# Exploring a minibinder interface on a quorum-sensing-regulated virulence factor

The target is a quorum-sensing-regulated virulence factor from a viral metagenome, possibly one domain of the full protein. Its binding site is mostly helical, with exposed hydrophobic side chains among polar ones.

Target sequence: MKIDYSKIPEHCQKGMKHYIEHGIIPGDFLQAIICNNLVESFARADDTNILYLFDYASFLCNEIPTSAWGSKEKMLEWANGFHPQKPDLPELSEDDYRNGGR

Starting minibinder, 86 residues: SKKKEEEARRKFRKKQLKAYKQLRKRLKESLKKAKSKKKRKKIKEAIKLDEEIIKKLKNGKDVAPELTQEAWNLLLNVFADSEDDQ

Predicted structure:
């Protein structure tokens, strides 16, 4: 809603959204983008992404919090800050909490 | 093998060239829209570095990782400066 994912190539929108909104670490290309590793970004980019690096930079700067990108450490901290807000339908998630979070 | 490595380097330079040419195009478009002297200066600096990199790649030269990162950092600075600074 607040974040406009349509600014980046369509086939990467889902992976970026899952990372930002749920802390799910994406594939290697998006990790390189998120971690500010442009050399690796070039190496991993497909024929579409290689033409849209400007748009990824704009997206990072304008759409998402700076705490979510810029280094591997920031990426890992961002992801580690997430907890499932909605329990899955199975009660096992609540049992895990009661058992001390194995 | 050497032939496989040379082909990989050539392909990598071609990918970089495509990216930097597109980046240059987008930066020039941004320059046309920018009104602030400060933002225009940052965009011009980014274009200058972009063109230096394009020249190296067209000459078959590898681009040092530090220069690649510098170009990226300049691009990020372009977007960080809204001139509507807090």
């Amino acid at each position: 809603m607040k974040i406009d994912y349509s600014k980046i190539p369509e086939h990467c929108q889902k992976g970026m959204k899952h990372y930002i909104e749920h802390g799910i670490i994406p594939g290697d290309f998006l990790q390189a983008i998120i971690c500010n590793n442009l050399v690796e970004s070039f190496a991993r980019a497909d024929d579409t992404n290689i033409l849209y690096l400007f748009d990824y930079a704009s997206f990072l700067c304008n759409e998402i919090p700076t705490s979510a990108w810029g280094s591997k450490e920031k990426m890992l901290e961002w992801a580690n800050g997430f907890h499932p807000q909605k329990p899955d339908l199975p009660e096992l998630s609540e049992d895990d909490y009661r058992n001390g979070g194995r | 093998s050497k032939k496989k490595e040379e082909e990989a380097r050539r392909k990598f330079r071609k990918k970089q060239l495509k990216a930097y040419k597109q980046l240059r195009k987008r930066l020039k478009e941004s320059l046309k829209k920018a009104k602030s002297k400060k933002k225009r200066k940052k965009i011009k600096e980014a274009i200058k570095l972009d063109e230096e990199i394009i020249k190296k790649l067209k000459n078959g030269k590898d681009v040092a990782p530090e220069l690649t990162q510098e170009a990226w950092n300049l691009l990020l600075n372009v977007f960080a400066d809204s001139e509507d600074d807090q």

The binder's helix 1 lies against target Phe42, Ile50 and Phe54, while helix 3 covers target Leu38, Ala57 and Cys61. Nothing here comes from an experiment: structures and outcomes alike are computed. A script picks the edits and applies them to the current lead, the best design so far, beginning with the starting sequence. Edited residues always belong to the binder.

## Gln16Leu, Ala19Val and Phe79Ser

Gln16 and Ala19 touch target Phe42, while Phe79 covers target Phe54, Ala57, Ser58 and Cys61. What comes of making the first two more hydrophobic and the third small and polar?

Result: The design is predicted to bind far worse, with no reliable placement on the target. Serine may leave the ring's patch uncovered, though any of the edits could be responsible.

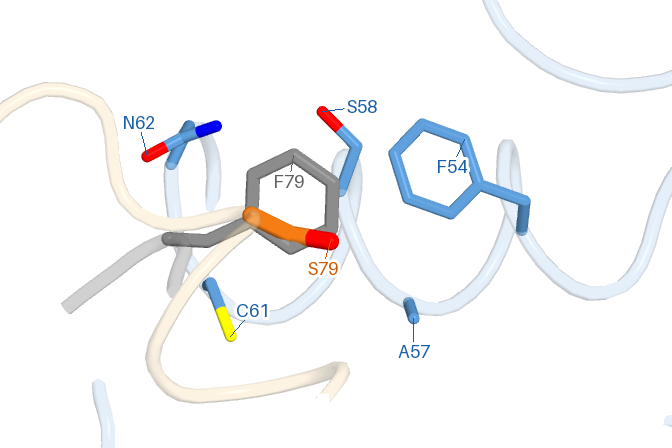
Phe79Ser, with the old side chain gray, the new one orange, and target residues including Phe54 and Cys61 blue. In every panel, a dashed line is a polar contact in that particular model; the text counts only contacts that most of the models share.

## Phe12Ile, Lys15Gln and Gln69Pro

Phe12 rests on target Phe42 and Ala43, and Lys15 hydrogen-bonds to their backbone and that of Ala45. Binder Gln69 grazes target Asn36. How does replacing all three play out?

Result: Predicted binding is much worse, and the complex is uncertain. Glutamine may not reproduce lysine's bonds, and proline may disturb helix 3.

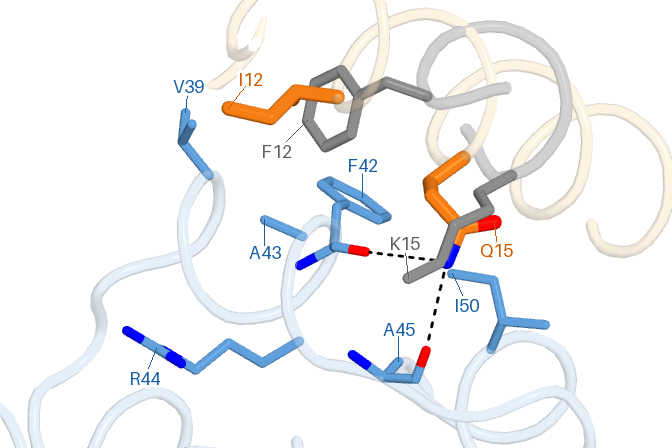
Lys15Gln and Phe12Ile beside target Phe42, Ala43 and Ala45.

## Lys15Trp, Ala19Val and Leu27Trp

Lys15 and Ala19 both contact target Ile50, and Leu27 meets target Phe54. What does extra bulk along helix 1 do?

Result: This version is predicted to bind far worse and finds no dependable fit. Crowding is plausible, as is the loss of lysine's bonds to the target backbone.

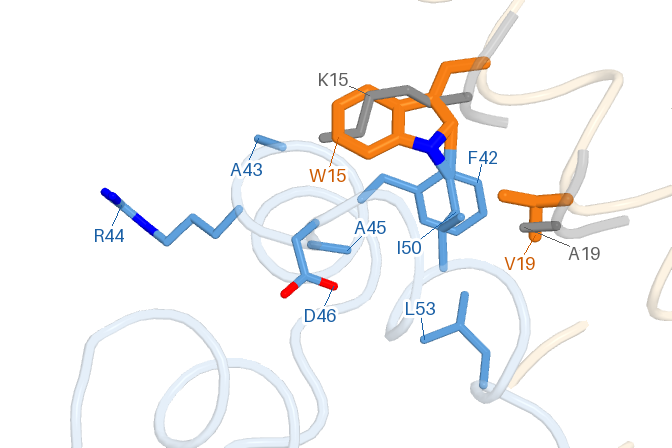
Lys15Trp and Ala19Val near target Phe42, Ala45 and Ile50.

## Phe12Met

Phe12 lies against target Phe42 and Ala43. How does a flexible hydrophobic chain compare with its ring?

Result: The design is predicted to bind worse. Methionine reaches the same two residues, so the contacts do not explain the drop.

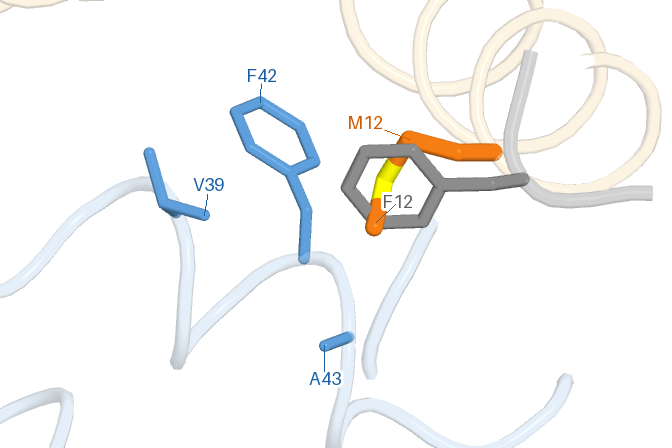
Phe12Met with target Val39, Phe42 and Ala43.

## Lys15Glu, Ala19Ser and Phe79Leu

Lys15 bonds to the target backbone, Ala19 touches target Phe42 and Ile50, and Phe79 spans the target patch around Ala57. What follows a charge reversal, an added hydroxyl and a smaller hydrophobe?

Result: Modelled binding is far worse, with no trustworthy arrangement. One suspect is glutamate, which cannot donate hydrogen bonds to backbone carbonyls as lysine does.

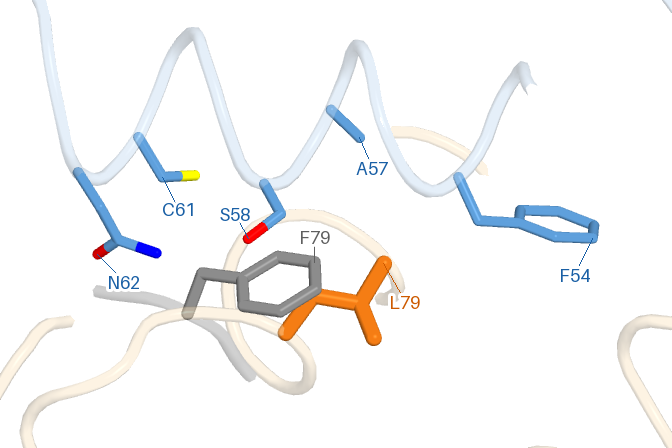
Phe79Leu beside target Phe54, Ala57 and Cys61.

## Phe12Met, Leu27Ile and Ser30Asp

Phe12 contacts target Phe42 and Ala43. Farther along helix 1, Leu27 leans on target Phe54 and Ser30 skims it. How does methionine fare with these two changed as well?

Result: The combination is predicted to bind worse. Met12 keeps its partners, but neither Ile27 nor Asp30 holds a steady contact. Binder Tyr20 and Trp72 gain target Phe54 while binder Arg26 loses it, suggesting a shifted fit.

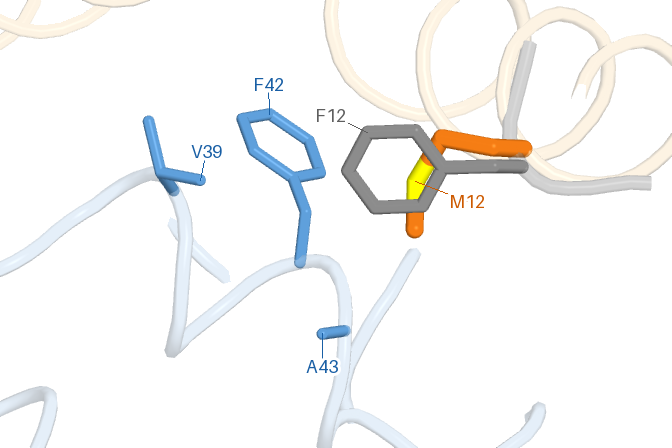
Phe12Met near target Val39, Phe42 and Ala43.

## Ala19Val, Leu23Met and Leu76Ile

Ala19 meets target Phe42 and Ile50, Leu23 meets target Phe54, and Leu76 meets target Ala57, Cys61 and Trp69. What happens when each stays hydrophobic but changes shape?

Result: The design is predicted to bind much worse, and its position is unresolved. Shape may matter here, since valine and isoleucine both branch close to the backbone.

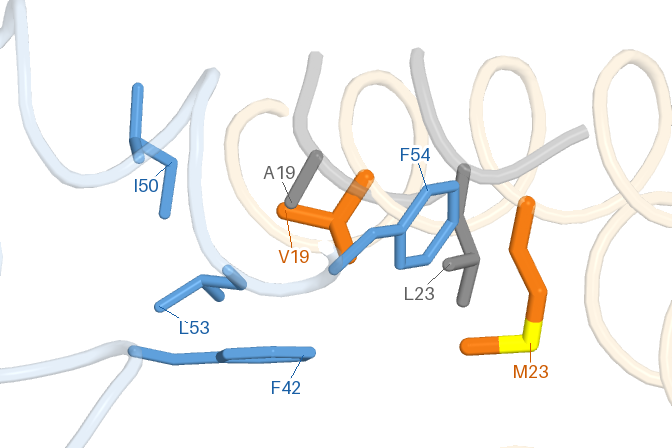
Ala19Val and Leu23Met with target Phe42, Ile50 and Phe54.

## Gln22Lys

Gln22 rests against target Leu51, near the acidic Asp55. What does a positive charge do here?

Result: Predicted binding is far worse, even though Lys22 bonds to the Leu51 backbone and forms a salt bridge with Asp55. Binder Arg26 and Leu27 both lose target Phe54. Lysine may compete with Arg26, which already pairs with Asp55, so an attractive new contact could unsettle older ones.

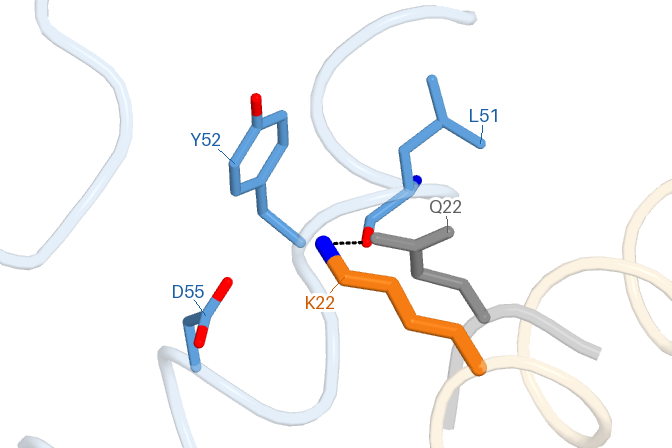
Gln22Lys beside target Leu51, Tyr52 and Asp55.

## Gln16Asn, Ala19Leu and Leu75Ser

Gln16 and Ala19 sit against target Phe42, and Leu75 against target Phe54 and Ala57. What if position 19 grows while the others shrink?

Result: This design is predicted to bind far worse and cannot be placed with confidence. Leu19 may crowd the target, while Ser75 probably gives up hydrophobic coverage.

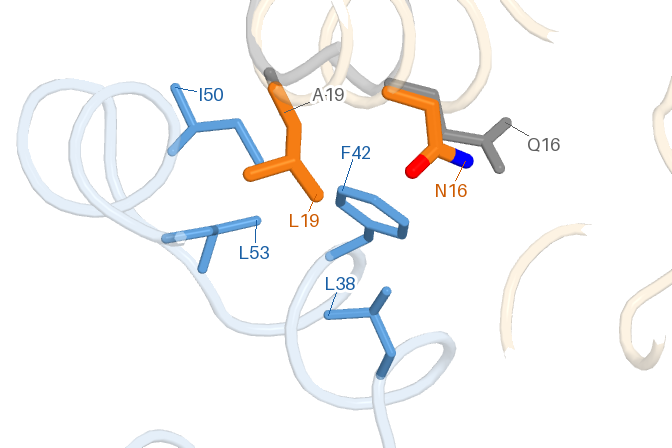
Ala19Leu and Gln16Asn, overlaid on the earlier design's pose, near target Phe42 and Ile50.

## Tyr20Phe

Tyr20 contacts target Phe42. Does removing just its hydroxyl matter?

Result: The design is predicted to bind far better and becomes the current lead. Phe20 keeps the same partner. Among several small shifts, binder Pro65 gains target Val39 and binder Thr68 loses target Leu38. A likely explanation is that this nonpolar patch suits a plain ring, because burying a hydroxyl without a bonding partner is costly.

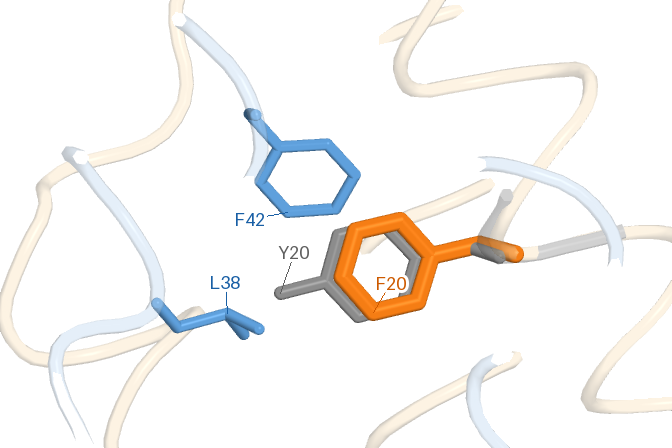
Tyr20Phe with target Leu38 and Phe42.

## Gln16Val, Phe20Ala and Trp72Phe

Gln16 and Phe20 touch target Phe42. Trp72 hydrogen-bonds to target Asn36 and contacts target Leu38, Leu53, Tyr56 and Ala57. How do three smaller side chains fare?

Result: Binding is predicted to be much worse, with the geometry in doubt. Removing one ring and shrinking another may leave hydrophobic surface unfilled.

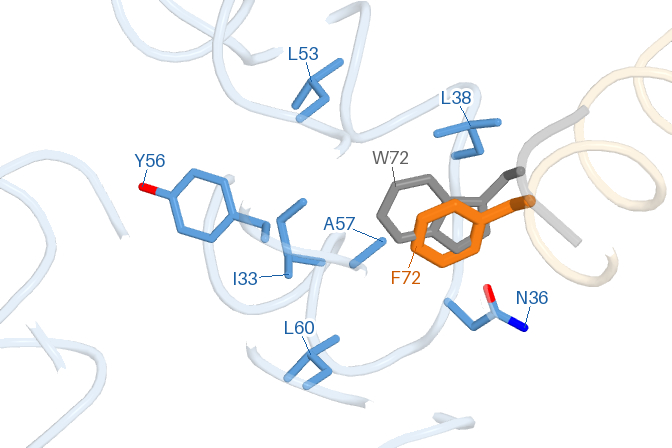
Trp72Phe among target Asn36, Leu38, Leu53 and Ala57.

## Gln22Glu, Leu23Ile and Phe79Gln

Gln22 touches target Leu51, Leu23 touches target Phe54, and Phe79 covers target Phe54, Ala57, Ser58 and Cys61. What do an acid, an isomer and an amide bring?

Result: The trio is predicted to bind better, and all three edits join the current lead. Glu22 keeps Leu51, while Ile23 only brushes target Leu53 and Phe54. Gln79 retains the ring's partners and adds a hydrogen bond to the Phe54 backbone. That bond may help, as may an acid near binder Arg26, but neither is tested alone.

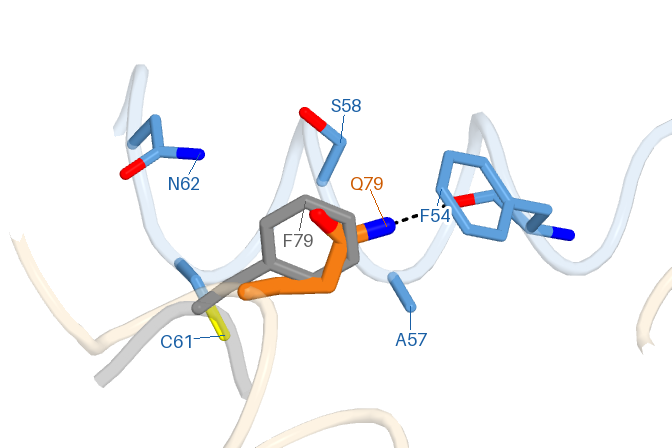
Phe79Gln beside target Phe54, Ala57, Ser58 and Cys61.

## Lys15Ile, Leu76Val and Gln79Met

Lys15 and Gln79 both hydrogen-bond to the target backbone, and Leu76 touches target Ala57, Cys61 and Trp69. What if the polar pair turns hydrophobic and the leucine shortens?

Result: The design is predicted to bind worse. Ile15 still touches target Ile50 and Met79 keeps its patch, but their backbone bonds vanish, and Val76 no longer reaches Ala57. Any of these losses could contribute.

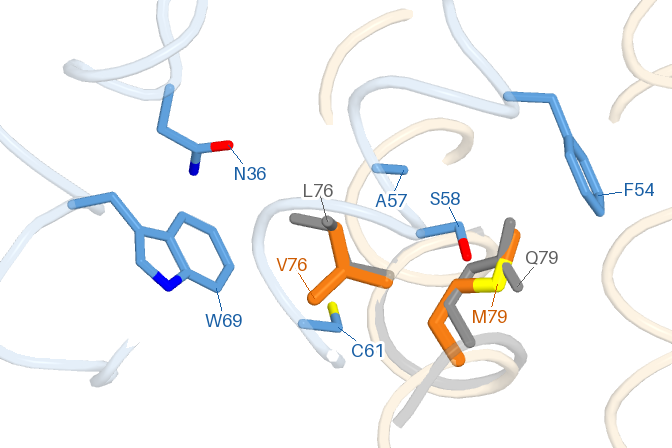
Gln79Met and Leu76Val near target Phe54, Ala57, Cys61 and Trp69.

## Arg26Ile

Arg26 lies along target Phe54 and forms a salt bridge with target Asp55. How does a purely hydrophobic side chain compare?

Result: It is predicted to bind far worse. Ile26 still touches Phe54, and binder Ile23 now settles against that ring too, but the salt bridge is gone. This single edit suggests that the charge pair is worth more than the added packing.

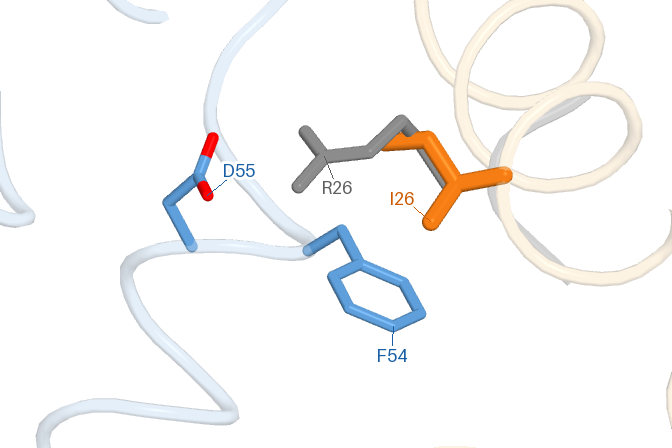
Arg26Ile with target Phe54 and Asp55.

## Phe12Met, Trp72Tyr and Gln79Leu

Phe12 touches target Phe42 and Ala43. Trp72 bonds to target Asn36 and contacts target Leu38, Leu53 and Ala57, while Gln79 bonds to the backbone of target Phe54. What does exchanging all three do?

Result: Predicted binding is better, making this the current lead. Tyr72 keeps the hydrophobic contacts and trades Asn36 for hydrogen bonds to the Leu53 and Ala57 backbone. Leu79 covers its patch without glutamine's bond, and Met12 touches only Phe42. Tyrosine's new bonds may explain the gain, though no edit can claim it, and Phe12Met alone is unfavorable in the starting design.

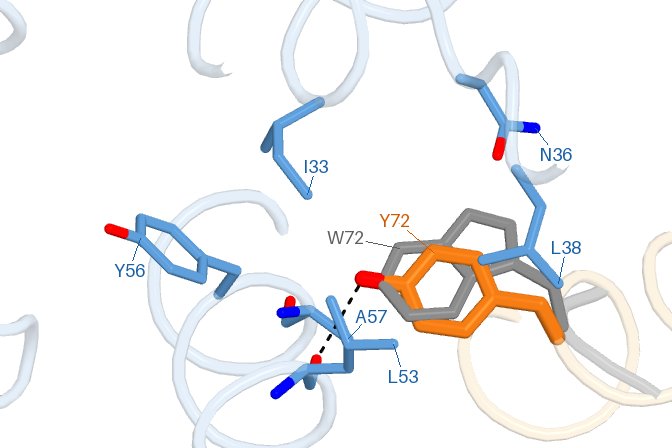
Trp72Tyr among target Asn36, Leu38, Leu53 and Ala57.

## Phe20Pro, Pro65Leu and Leu79Thr

Phe20 meets target Phe42, Pro65 meets target Val39, and Leu79 covers the target patch around Ala57. What comes of adding one proline, removing another and introducing threonine?

Result: The design is predicted to bind far worse, with no convincing docked arrangement. Pro20 is a plausible cause, since it removes a ring and lacks the backbone NH that helps hold a helix together.

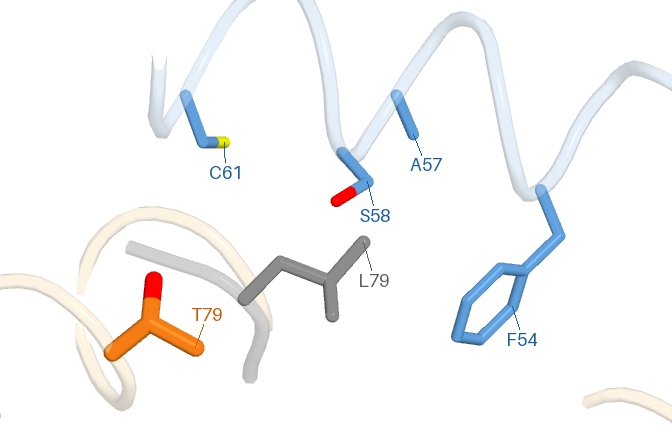
Leu79Thr, superimposed on the earlier design's pose, beside target Phe54, Ala57 and Cys61.

## Glu22Tyr, Ile23Val and Leu76Arg

Glu22 contacts target Leu51, Ile23 skims target Leu53 and Phe54, and Leu76 rests on target Ala57, Cys61 and Trp69. How do a ring, a shorter branch and a positive charge fit?

Result: Modelled binding is much worse. Tyr22 adds target Tyr52, Val23 meets Phe54, and Arg76 keeps leucine's partners. However, binder Arg26 loses Phe54, and binder Gln69 loses its bonds to the backbone of target Asn36 and Leu38. Accommodating a charge on a hydrophobic patch may strain the wider interface.

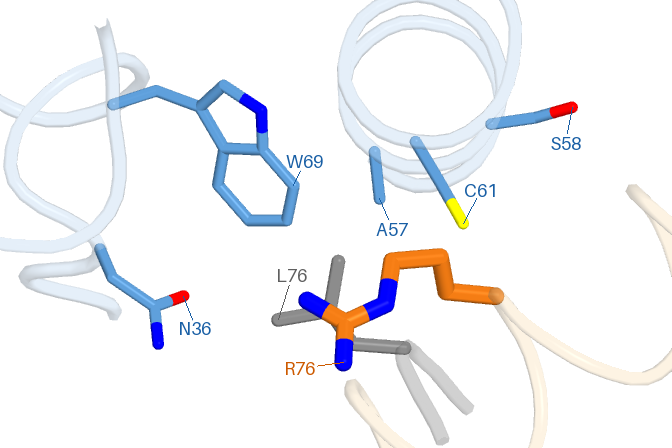
Leu76Arg near target Ala57, Cys61 and Trp69.

## Glu22Ser, Leu79Ile and Ala80Leu

Glu22 touches target Leu51, Leu79 reaches from target Phe54 to Cys61, and Ala80 only grazes that cysteine. What does redistributing their bulk do?

Result: The design is predicted to bind about as well, so the current lead stays. Ser22 bonds to the Leu51 backbone and Leu80 rests on Cys61, but Ile79 loses Phe54 and binder Tyr72 loses its bond to target Ala57. The gains and losses may cancel.

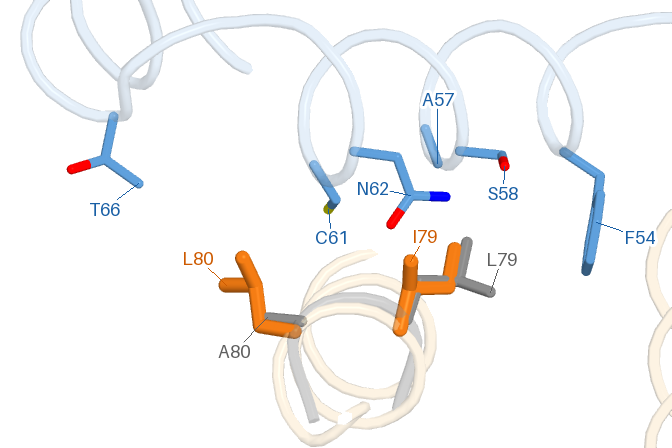
Leu79Ile and Ala80Leu beside target Phe54, Ser58 and Cys61.

## Lys15Ile, Phe20Asp and Gln69Phe

Lys15 bonds to the backbone of target Phe42 and Ala45, Phe20 leans on Phe42, and binder Gln69 bonds to target Asn36 and Leu38. What if polar and nonpolar character is reversed at each?

Result: This version is predicted to bind far worse, and its placement is unclear. It probably sacrifices both sets of hydrogen bonds while setting a charge against a hydrophobic ring.

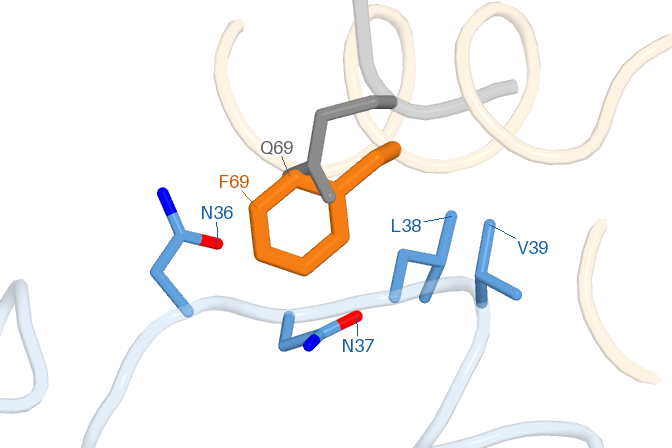
Gln69Phe, laid over the earlier design's pose, near target Asn36 and Leu38.

## The final design

The best design overall carries Phe12Met, Tyr20Phe, Gln22Glu, Leu23Ile, Trp72Tyr and Phe79Leu, the last by way of glutamine. It is predicted to bind far better than the start, and its interface is modelled with confidence.

Final sequence: SKKKEEEARRKMRKKQLKAFKEIRKRLKESLKKAKSKKKRKKIKEAIKLDEEIIKKLKNGKDVAPELTQEAYNLLLNVLADSEDDQ

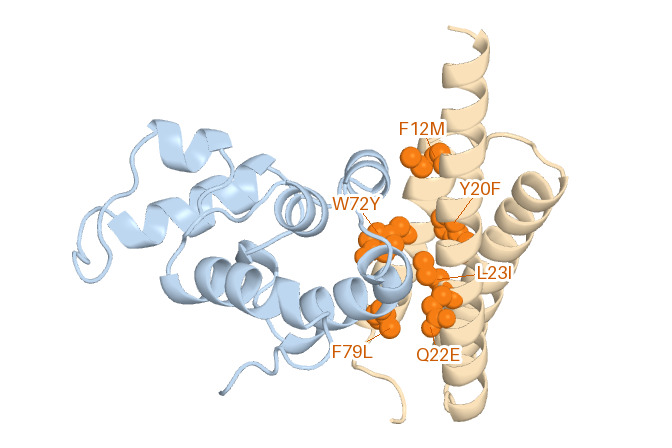
The whole final complex, with the target pale blue, the binder pale orange and side chains that differ from the start as orange spheres.

## What this target wants from a binder

Single edits give the clearest guidance. The predictions favor phenylalanine over tyrosine at binder position 20, against target Phe42, and arginine at 26, where it can touch target Phe54 and pair with target Asp55. They disfavor lysine at neighboring position 22.

Combined edits give more tentative support to Lys15, which bonds to the target backbone, and to a small Ala19 against target Phe42 and Ile50. Every design replacing either is predicted to bind worse.

On helix 3, the predictions favor binder Gln69 bonding near target Asn36, a Tyr72 that both packs and hydrogen-bonds, and leucines at 75 and 76 around target Ala57. Position 79 accepts glutamine or leucine, each reaching from target Phe54 to Cys61.

The modelled results argue against charges at binder positions 20 and 76, new prolines within the helices, and extra contacts gained at the expense of established ones.